The surface covered by the starting nanobody was mostly a group of loops and the edge of a helix, with exposed prolines, aromatic rings and an arginine. It belonged to a glutaredoxin family protein from Actinomycetes, possibly one domain of the full protein.

Target sequence: MANDEIEFYWRPGCPFCMMLEAQLDATNLPVRKINIWETDGAADRVKAAADGNETVPTVFVGERSLVNPSMTELMDAVRAEAPQLLDN

Starting nanobody: QVQLQESGGGLVQPGGSLRLSCAASGFSSNIVAMSWVRQAPGEGREWVSSILVLSGEIFYAKSVKGRFTIARDNVKNTLYLLMDSLKSDDTAVYYCAKDTLRGGYLIFSWGQGTQVTVSS

Modelled complex:
Amino acid sequence: MANDEIEFYWRPGCPFCMMLEAQLDATNLPVRKINIWETDGAADRVKAAADGNETVPTVFVGERSLVNPSMTELMDAVRAEAPQLLDN
Amino acid sequence: QVQLQESGGGLVQPGGSLRLSCAASGFSSNIVAMSWVRQAPGEGREWVSSILVLSGEIFYAKSVKGRFTIARDNVKNTLYLLMDSLKSDDTAVYYCAKDTLRGGYLIFSWGQGTQVTVSS
Repeated sequence: MANDEIEFYWRPGCPFCMMLEAQLDATNLPVRKINIWETDGAADRVKAAADGNETVPTVFVGERSLVNPSMTELMDAVRAEAPQLLDN
Repeated sequence: QVQLQESGGGLVQPGGSLRLSCAASGFSSNIVAMSWVRQAPGEGREWVSSILVLSGEIFYAKSVKGRFTIARDNVKNTLYLLMDSLKSDDTAVYYCAKDTLRGGYLIFSWGQGTQVTVSS
């Protein structure tokens, strides 16, 4: 996966997913949204990052995985792992 | 551990109405959200509607908005789906689902489902 976008793993009806998506939508960050019910292998990738659980939202920034992050945690990861995403 | 039991499905004509119920049994103090999800034969899961337990905020899929109403009985911990203006493409097994907060994470789980068939 390229370092030119944030990968946001979600499922429909997930309250924490809805809240984080709204926060991401308020930014100019490039986000790829992956519905784990619709994309083969997506749930397995989340399980690998979340200690075997299908926990969403889960966000990948570069090679770093963030399980159920706050927006602050997510922005810190972007600054550390993919600062080019902050360029206007 | 909360068990979910759906009921109220059946055969109905296009334009008809149906009320689904979901009884939650067992210990339920950490449920954050309850939802309806449906699955037609040969298709993936489709989210229908959700209600957040604490705020009461309600969400609908675009395909059902204005026709379906989700409601919850706070005393009995029972979830309802009132379906009006039913169409043939509403035919599916309807599942009651919950999000339970455990260790800071949401655990999503399902009931057994109830069949809704819309046919003339």

Every structure and binding outcome here came from computation rather than experiment. Residues were numbered sequentially along each chain, without an antibody scheme.

The first mutant had threonine in place of Ser50, a binder CDR2 residue that only grazed target Gly13. When it came to this mutation, predicted binding got better. Threonine made the same glancing contact, so the contacts did not explain the gain. Thr50 was carried forward in the running best.

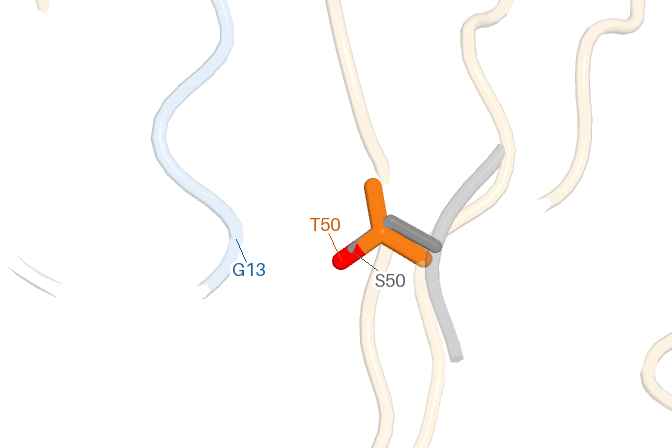
Threonine in place of Ser50 near target Gly13, with the old side chain gray, the new one orange and the target blue. Each close-up shows one of several predicted models, with close polar atoms joined by dashes; a bond that most other predictions lack is treated as absent in the text.

Next came aspartate in place of Leu106, which lay in the binder's CDR3 against target Pro15 and Phe16. As modeled, it appeared to impair binding and was dropped. Aspartate kept target Phe16, formed a salt bridge with target Arg11 and made a backbone hydrogen bond to target Thr55, but lost Pro15. The new bonds probably did not repay the cost of burying a charge beside nonpolar rings.

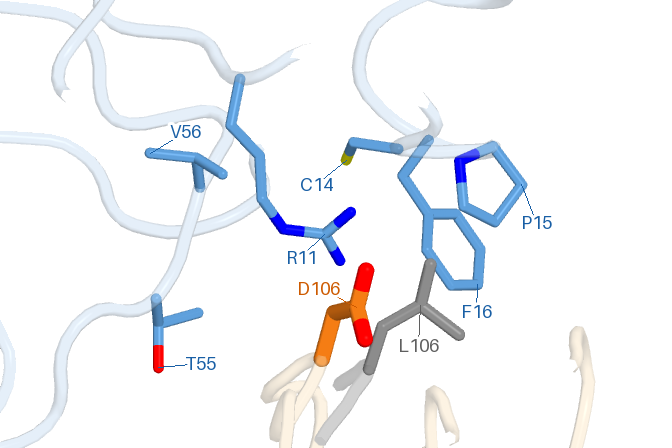
Aspartate in place of Leu106, with target Arg11, Pro15, Phe16 and Thr55.

Leucine in place of Phe108 changed a CDR3 residue that rested on target Arg11 and Trp37. On this prediction, binding would be about the same, so phenylalanine stayed. Leucine reached only Arg11, while binder Trp110 took up contact with Trp37 and binder Val32 met target Pro15. An aromatic ring at this position seemed dispensable.

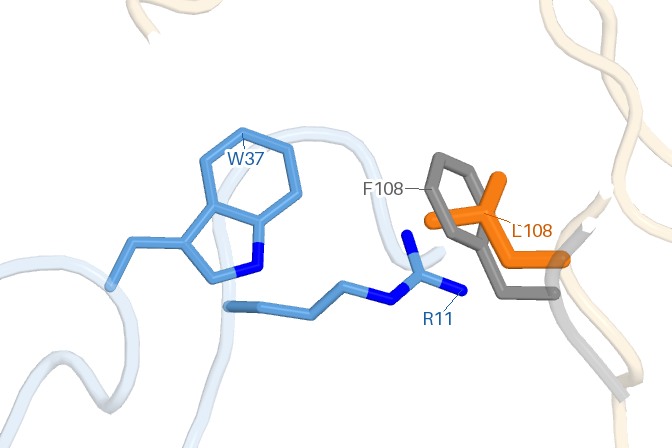
Leucine in place of Phe108, with target Arg11 and Trp37.

Proline in place of Phe108 removed the same ring from target Arg11 and Trp37. It hurt predicted binding badly and was discarded. Proline scarcely reached Arg11, although binder Trp110 again met Trp37. Since leucine had been tolerated, the likely causes were proline's short reach and its constraint on the backbone.

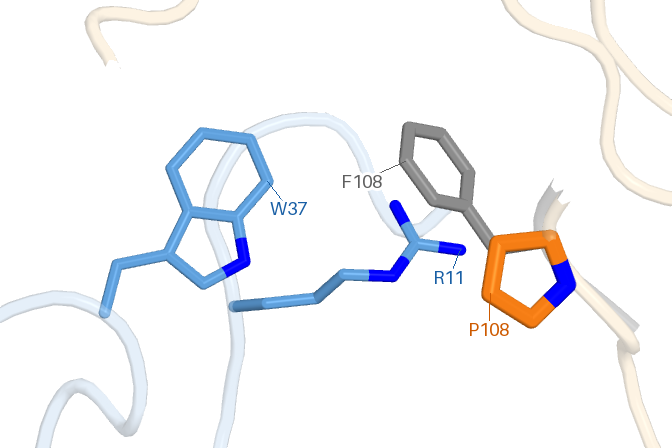
Proline in place of Phe108, with target Arg11 and Trp37.

In the binder's CDR2, tyrosine in place of Phe59 added a hydroxyl to a ring that leaned on target Met18. Here, computed binding stayed about where it was, and Phe59 was retained. Tyrosine sat against the same methionine, suggesting that the ring made the contact and the hydroxyl added little.

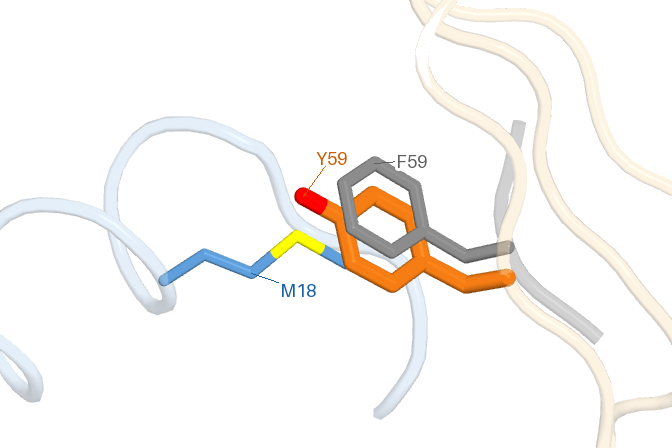
Tyrosine in place of Phe59, with target Met18.

Tyrosine in place of Phe108 put a hydroxyl on the binder ring lying against target Arg11 and Trp37. The modeled mutant appeared to bind less well and was set aside. Both contacts persisted, so they did not account for the loss. One possibility was that the hydroxyl was poorly accommodated in a partly buried spot.

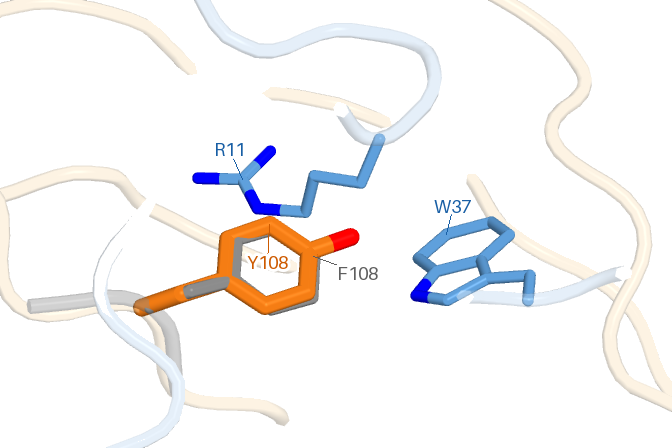
Tyrosine in place of Phe108, with target Arg11 and Trp37.

Glutamine in place of Asp99 changed the CDR3 residue that formed a salt bridge with target Arg11. The prediction was for far weaker binding, and the mutation was rejected. No reliable pose emerged from which to read new contacts. A neutral amide could not supply the charge pairing, which was probably an anchor for the interface.

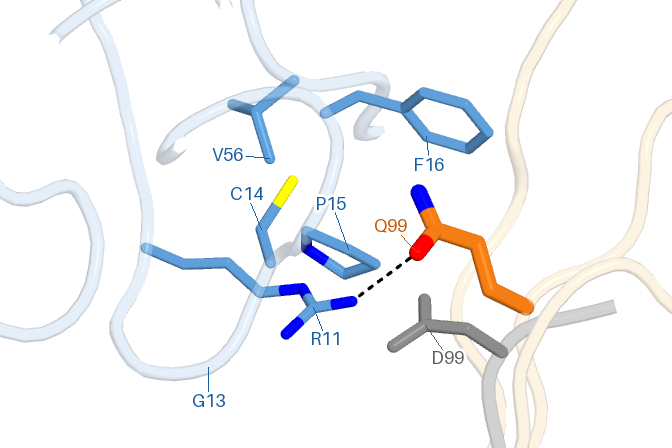
Glutamine in place of Asp99, with target Arg11, Cys14, Pro15 and Phe16.

Tyrosine in place of Asp99 exchanged that same partner of target Arg11 for an aromatic residue. It greatly hurt expected binding, so aspartate remained. Again the binder could not be placed with confidence. Two quite different neutral replacements had now fared alike, pointing to a need for the negative charge, though both were also larger than aspartate.

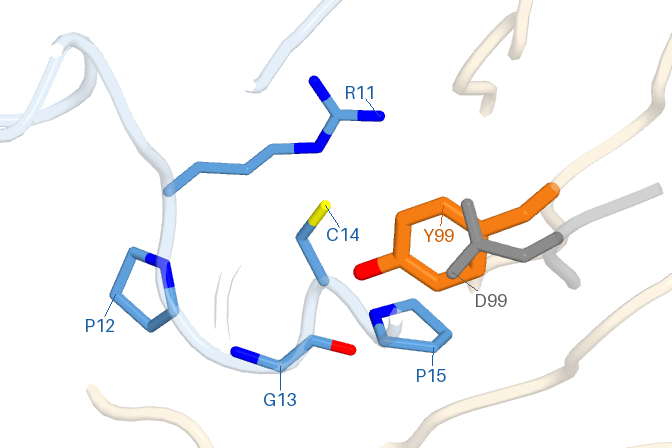
Tyrosine in place of Asp99, with target Arg11, Pro12, Gly13, Cys14 and Pro15.

The next mutant carried glutamine in place of Phe108, the binder's contact with target Arg11 and Trp37. With this mutation, predicted binding got worse, and the running best stood. Glutamine touched Arg11 and binder Trp110 covered Trp37, much as in the leucine mutant. The difference in outcome therefore seemed to come from glutamine's polarity.

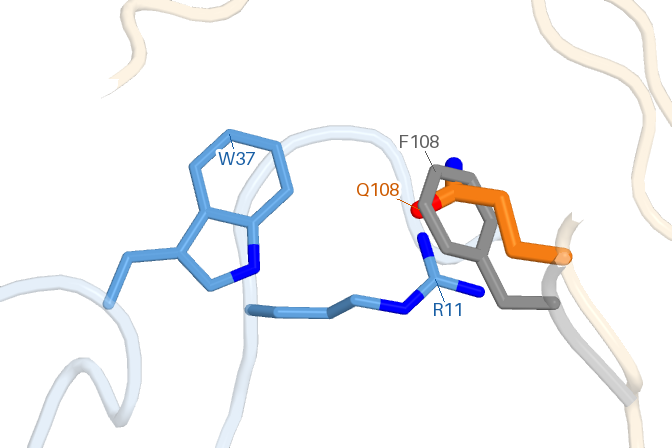
Glutamine in place of Phe108, with target Arg11 and Trp37.

Arginine in place of Gly104 added a long, charged side chain where CDR3 had made only a backbone hydrogen bond to target Asn68. In the model it appeared to enhance binding, and Arg104 joined Thr50 in the running best. Arginine kept the original bond, hydrogen-bonded to the backbone of target Val67 and Asn68, lay against Val67 and formed a salt bridge with target Glu73. Binder Tyr105 shifted its packing from target Thr55 and Asn68 to target Ala50 and Asp51, and binder Trp47 gained contact with target Trp37. The benefit probably came from reaching an acid and backbone groups that glycine could not, although the neighboring shifts may have contributed.

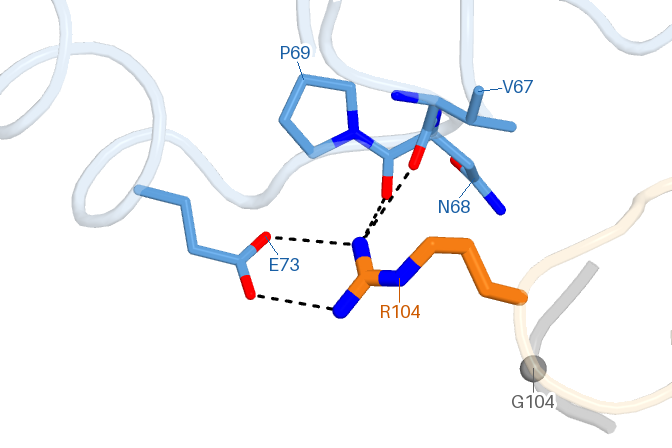
Arginine in place of Gly104, with target Val67, Asn68, Pro69 and Glu73.

On that background came arginine in place of Tyr105. The binder's tyrosine had touched target Ala50, Asp51, Asn53 and Val67 and hydrogen-bonded to Asp51. On this prediction, the mutation would make binding weaker, and it was not kept. Arginine formed a salt bridge with Asp51 and touched target Thr55, but binder Arg104 lost its packing against Val67 and binder Leu106 lost a backbone hydrogen bond to Thr55. One charge pair apparently could not replace the ring's broad contact and its support of the loop.

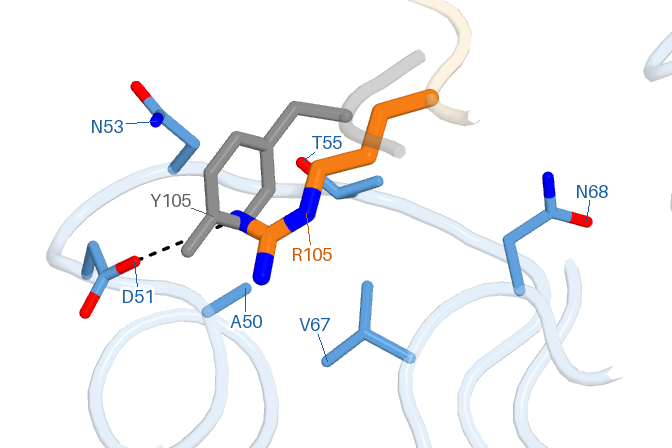
Arginine in place of Tyr105, with target Ala50, Asp51, Asn53, Thr55 and Val67.

Glutamine in place of Leu106 altered the binder residue that covered target Pro15 and Phe16 and bonded through its backbone to target Thr55. It hurt computed binding and was dropped. Of those contacts only Phe16 survived, though binder Tyr105 now touched Thr55. A flexible, polar side chain seemed a poor match for this nonpolar patch.

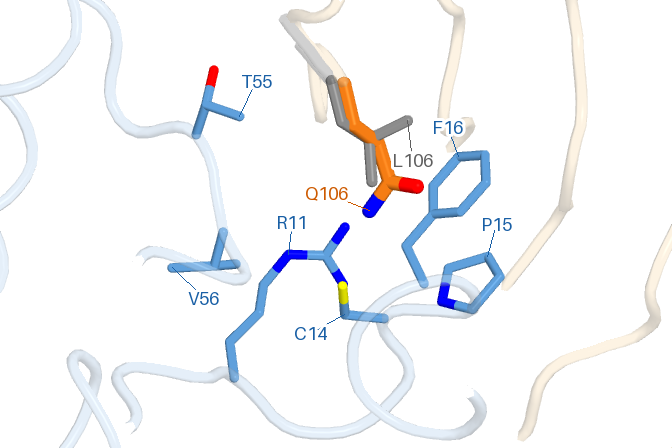
Glutamine in place of Leu106, with target Pro15, Phe16 and Thr55.

Threonine in place of Leu106 put a smaller, branched residue at the same contact with target Pro15, Phe16 and Thr55. This time predicted binding stayed roughly level, and leucine was retained. Threonine kept Phe16 and the Thr55 bond and added a hydrogen bond to the backbone of target Val56. That bond may have offset the loss of Pro15 and of the contact between binder Trp47 and target Trp37.

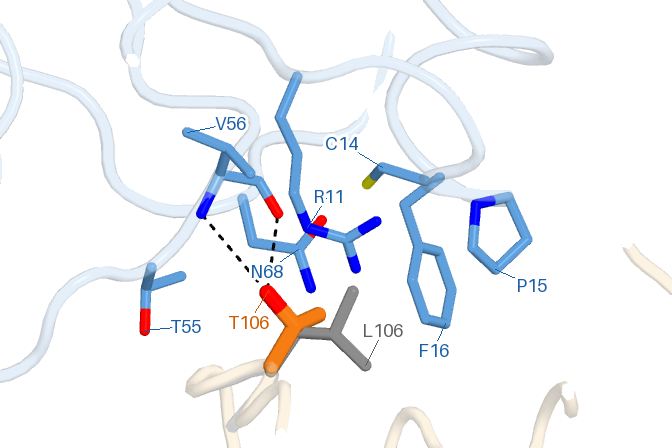
Threonine in place of Leu106, with target Pro15, Phe16, Thr55 and Val56.

Glutamate in place of Phe108 set an acid where the binder's ring had met target Arg11 and Trp37. As modeled, it appeared to impair binding severely and was rejected. No dependable pose was found. Despite the nearby positive charge, the position seemed to need nonpolar packing, in keeping with the glutamine and tyrosine mutants.

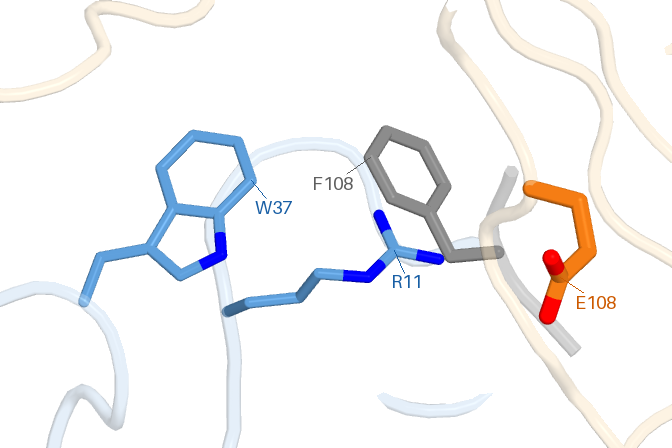
Glutamate in place of Phe108, laid onto the earlier design's pose, with target Arg11 and Trp37.

Arginine in place of Ile107 changed a CDR3 residue that rested against target Asn53. By this prediction, binding would be little different, so isoleucine stayed. Arginine found no lasting partner, binder Tyr105 lost its packing against target Asp51, and binder Leu106 lost target Pro15. The isoleucine contact therefore seemed to contribute little.

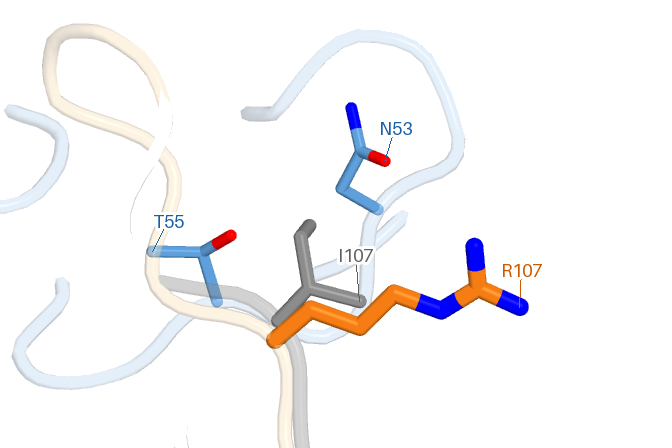
Arginine in place of Ile107, with target Asn53 and Thr55.

Phenylalanine in place of Leu106 brought an aromatic ring to the binder's contact with target Pro15, Phe16 and Thr55. It hurt modeled binding and was not adopted. The residue kept Phe16 and the Thr55 bond but traded Pro15 for target Asn68. Binder Val32, Trp47 and Tyr105 gained contacts, while binder Leu101, Arg104 and Trp47 lost their packing against target Phe16, Val67 and Trp37, respectively. The larger ring probably crowded its neighbors out of position.

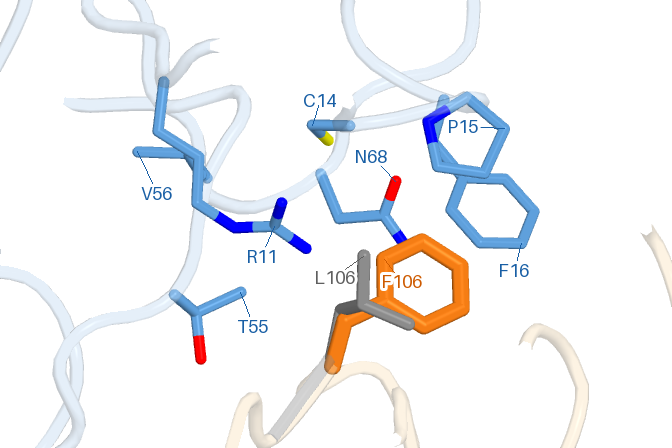
Phenylalanine in place of Leu106, with target Pro15, Phe16, Thr55 and Asn68.

Glutamate in place of Tyr105 replaced the binder ring that spanned target Ala50, Asp51, Asn53 and Val67. For this mutant, predicted binding got worse, and tyrosine was kept. Glutamate instead touched and hydrogen-bonded to target Thr55, while binder Arg104 lost its Val67 packing and binder Leu106 its Thr55 bond. Both charges had now caused the same neighboring losses, making the missing tyrosine a likelier explanation than repulsion from Asp51 alone.

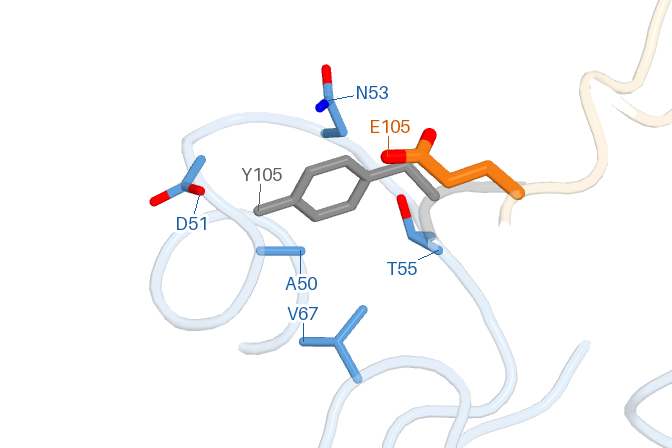
Glutamate in place of Tyr105, with target Ala50, Asp51, Asn53, Thr55 and Val67.

The best design overall carried threonine in place of Ser50 and arginine in place of Gly104. Its predicted binding was far better than that of the starting nanobody, with moderate confidence in the modeled interface.

Final nanobody: QVQLQESGGGLVQPGGSLRLSCAASGFSSNIVAMSWVRQAPGEGREWVSTILVLSGEIFYAKSVKGRFTIARDNVKNTLYLLMDSLKSDDTAVYYCAKDTLRGRYLIFSWGQGTQVTVSS

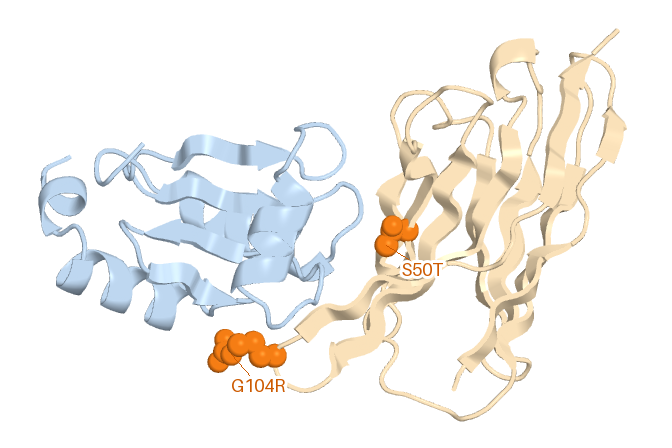
The whole final complex, with the target pale blue, the binder pale orange and the changed side chains, Thr50 and Arg104, as orange spheres.

Taken together, the predictions favored a CDR3 with aspartate at 99 facing target Arg11, arginine at 104 reaching target Glu73 and the nearby backbone, and tyrosine at 105 lying across target Ala50, Asp51, Asn53 and Val67. Binder position 108 did best with phenylalanine or leucine, and position 106 with leucine or a hydrogen-bonding threonine beside target Phe16. Threonine was preferred at binder position 50 for no evident reason, while 59 tolerated tyrosine and 107 tolerated arginine. The binder's framework contacts with target Pro12, Gly13 and Trp37 persisted but were never tested by mutation.

The predictions disfavored larger neutral residues at binder position 99, either charge at 105, aspartate, glutamine or a bulky ring at 106, and proline or polar groups at 108. A new salt bridge came with better predicted binding where it was added to the residue's existing contact, but not where it displaced nonpolar packing.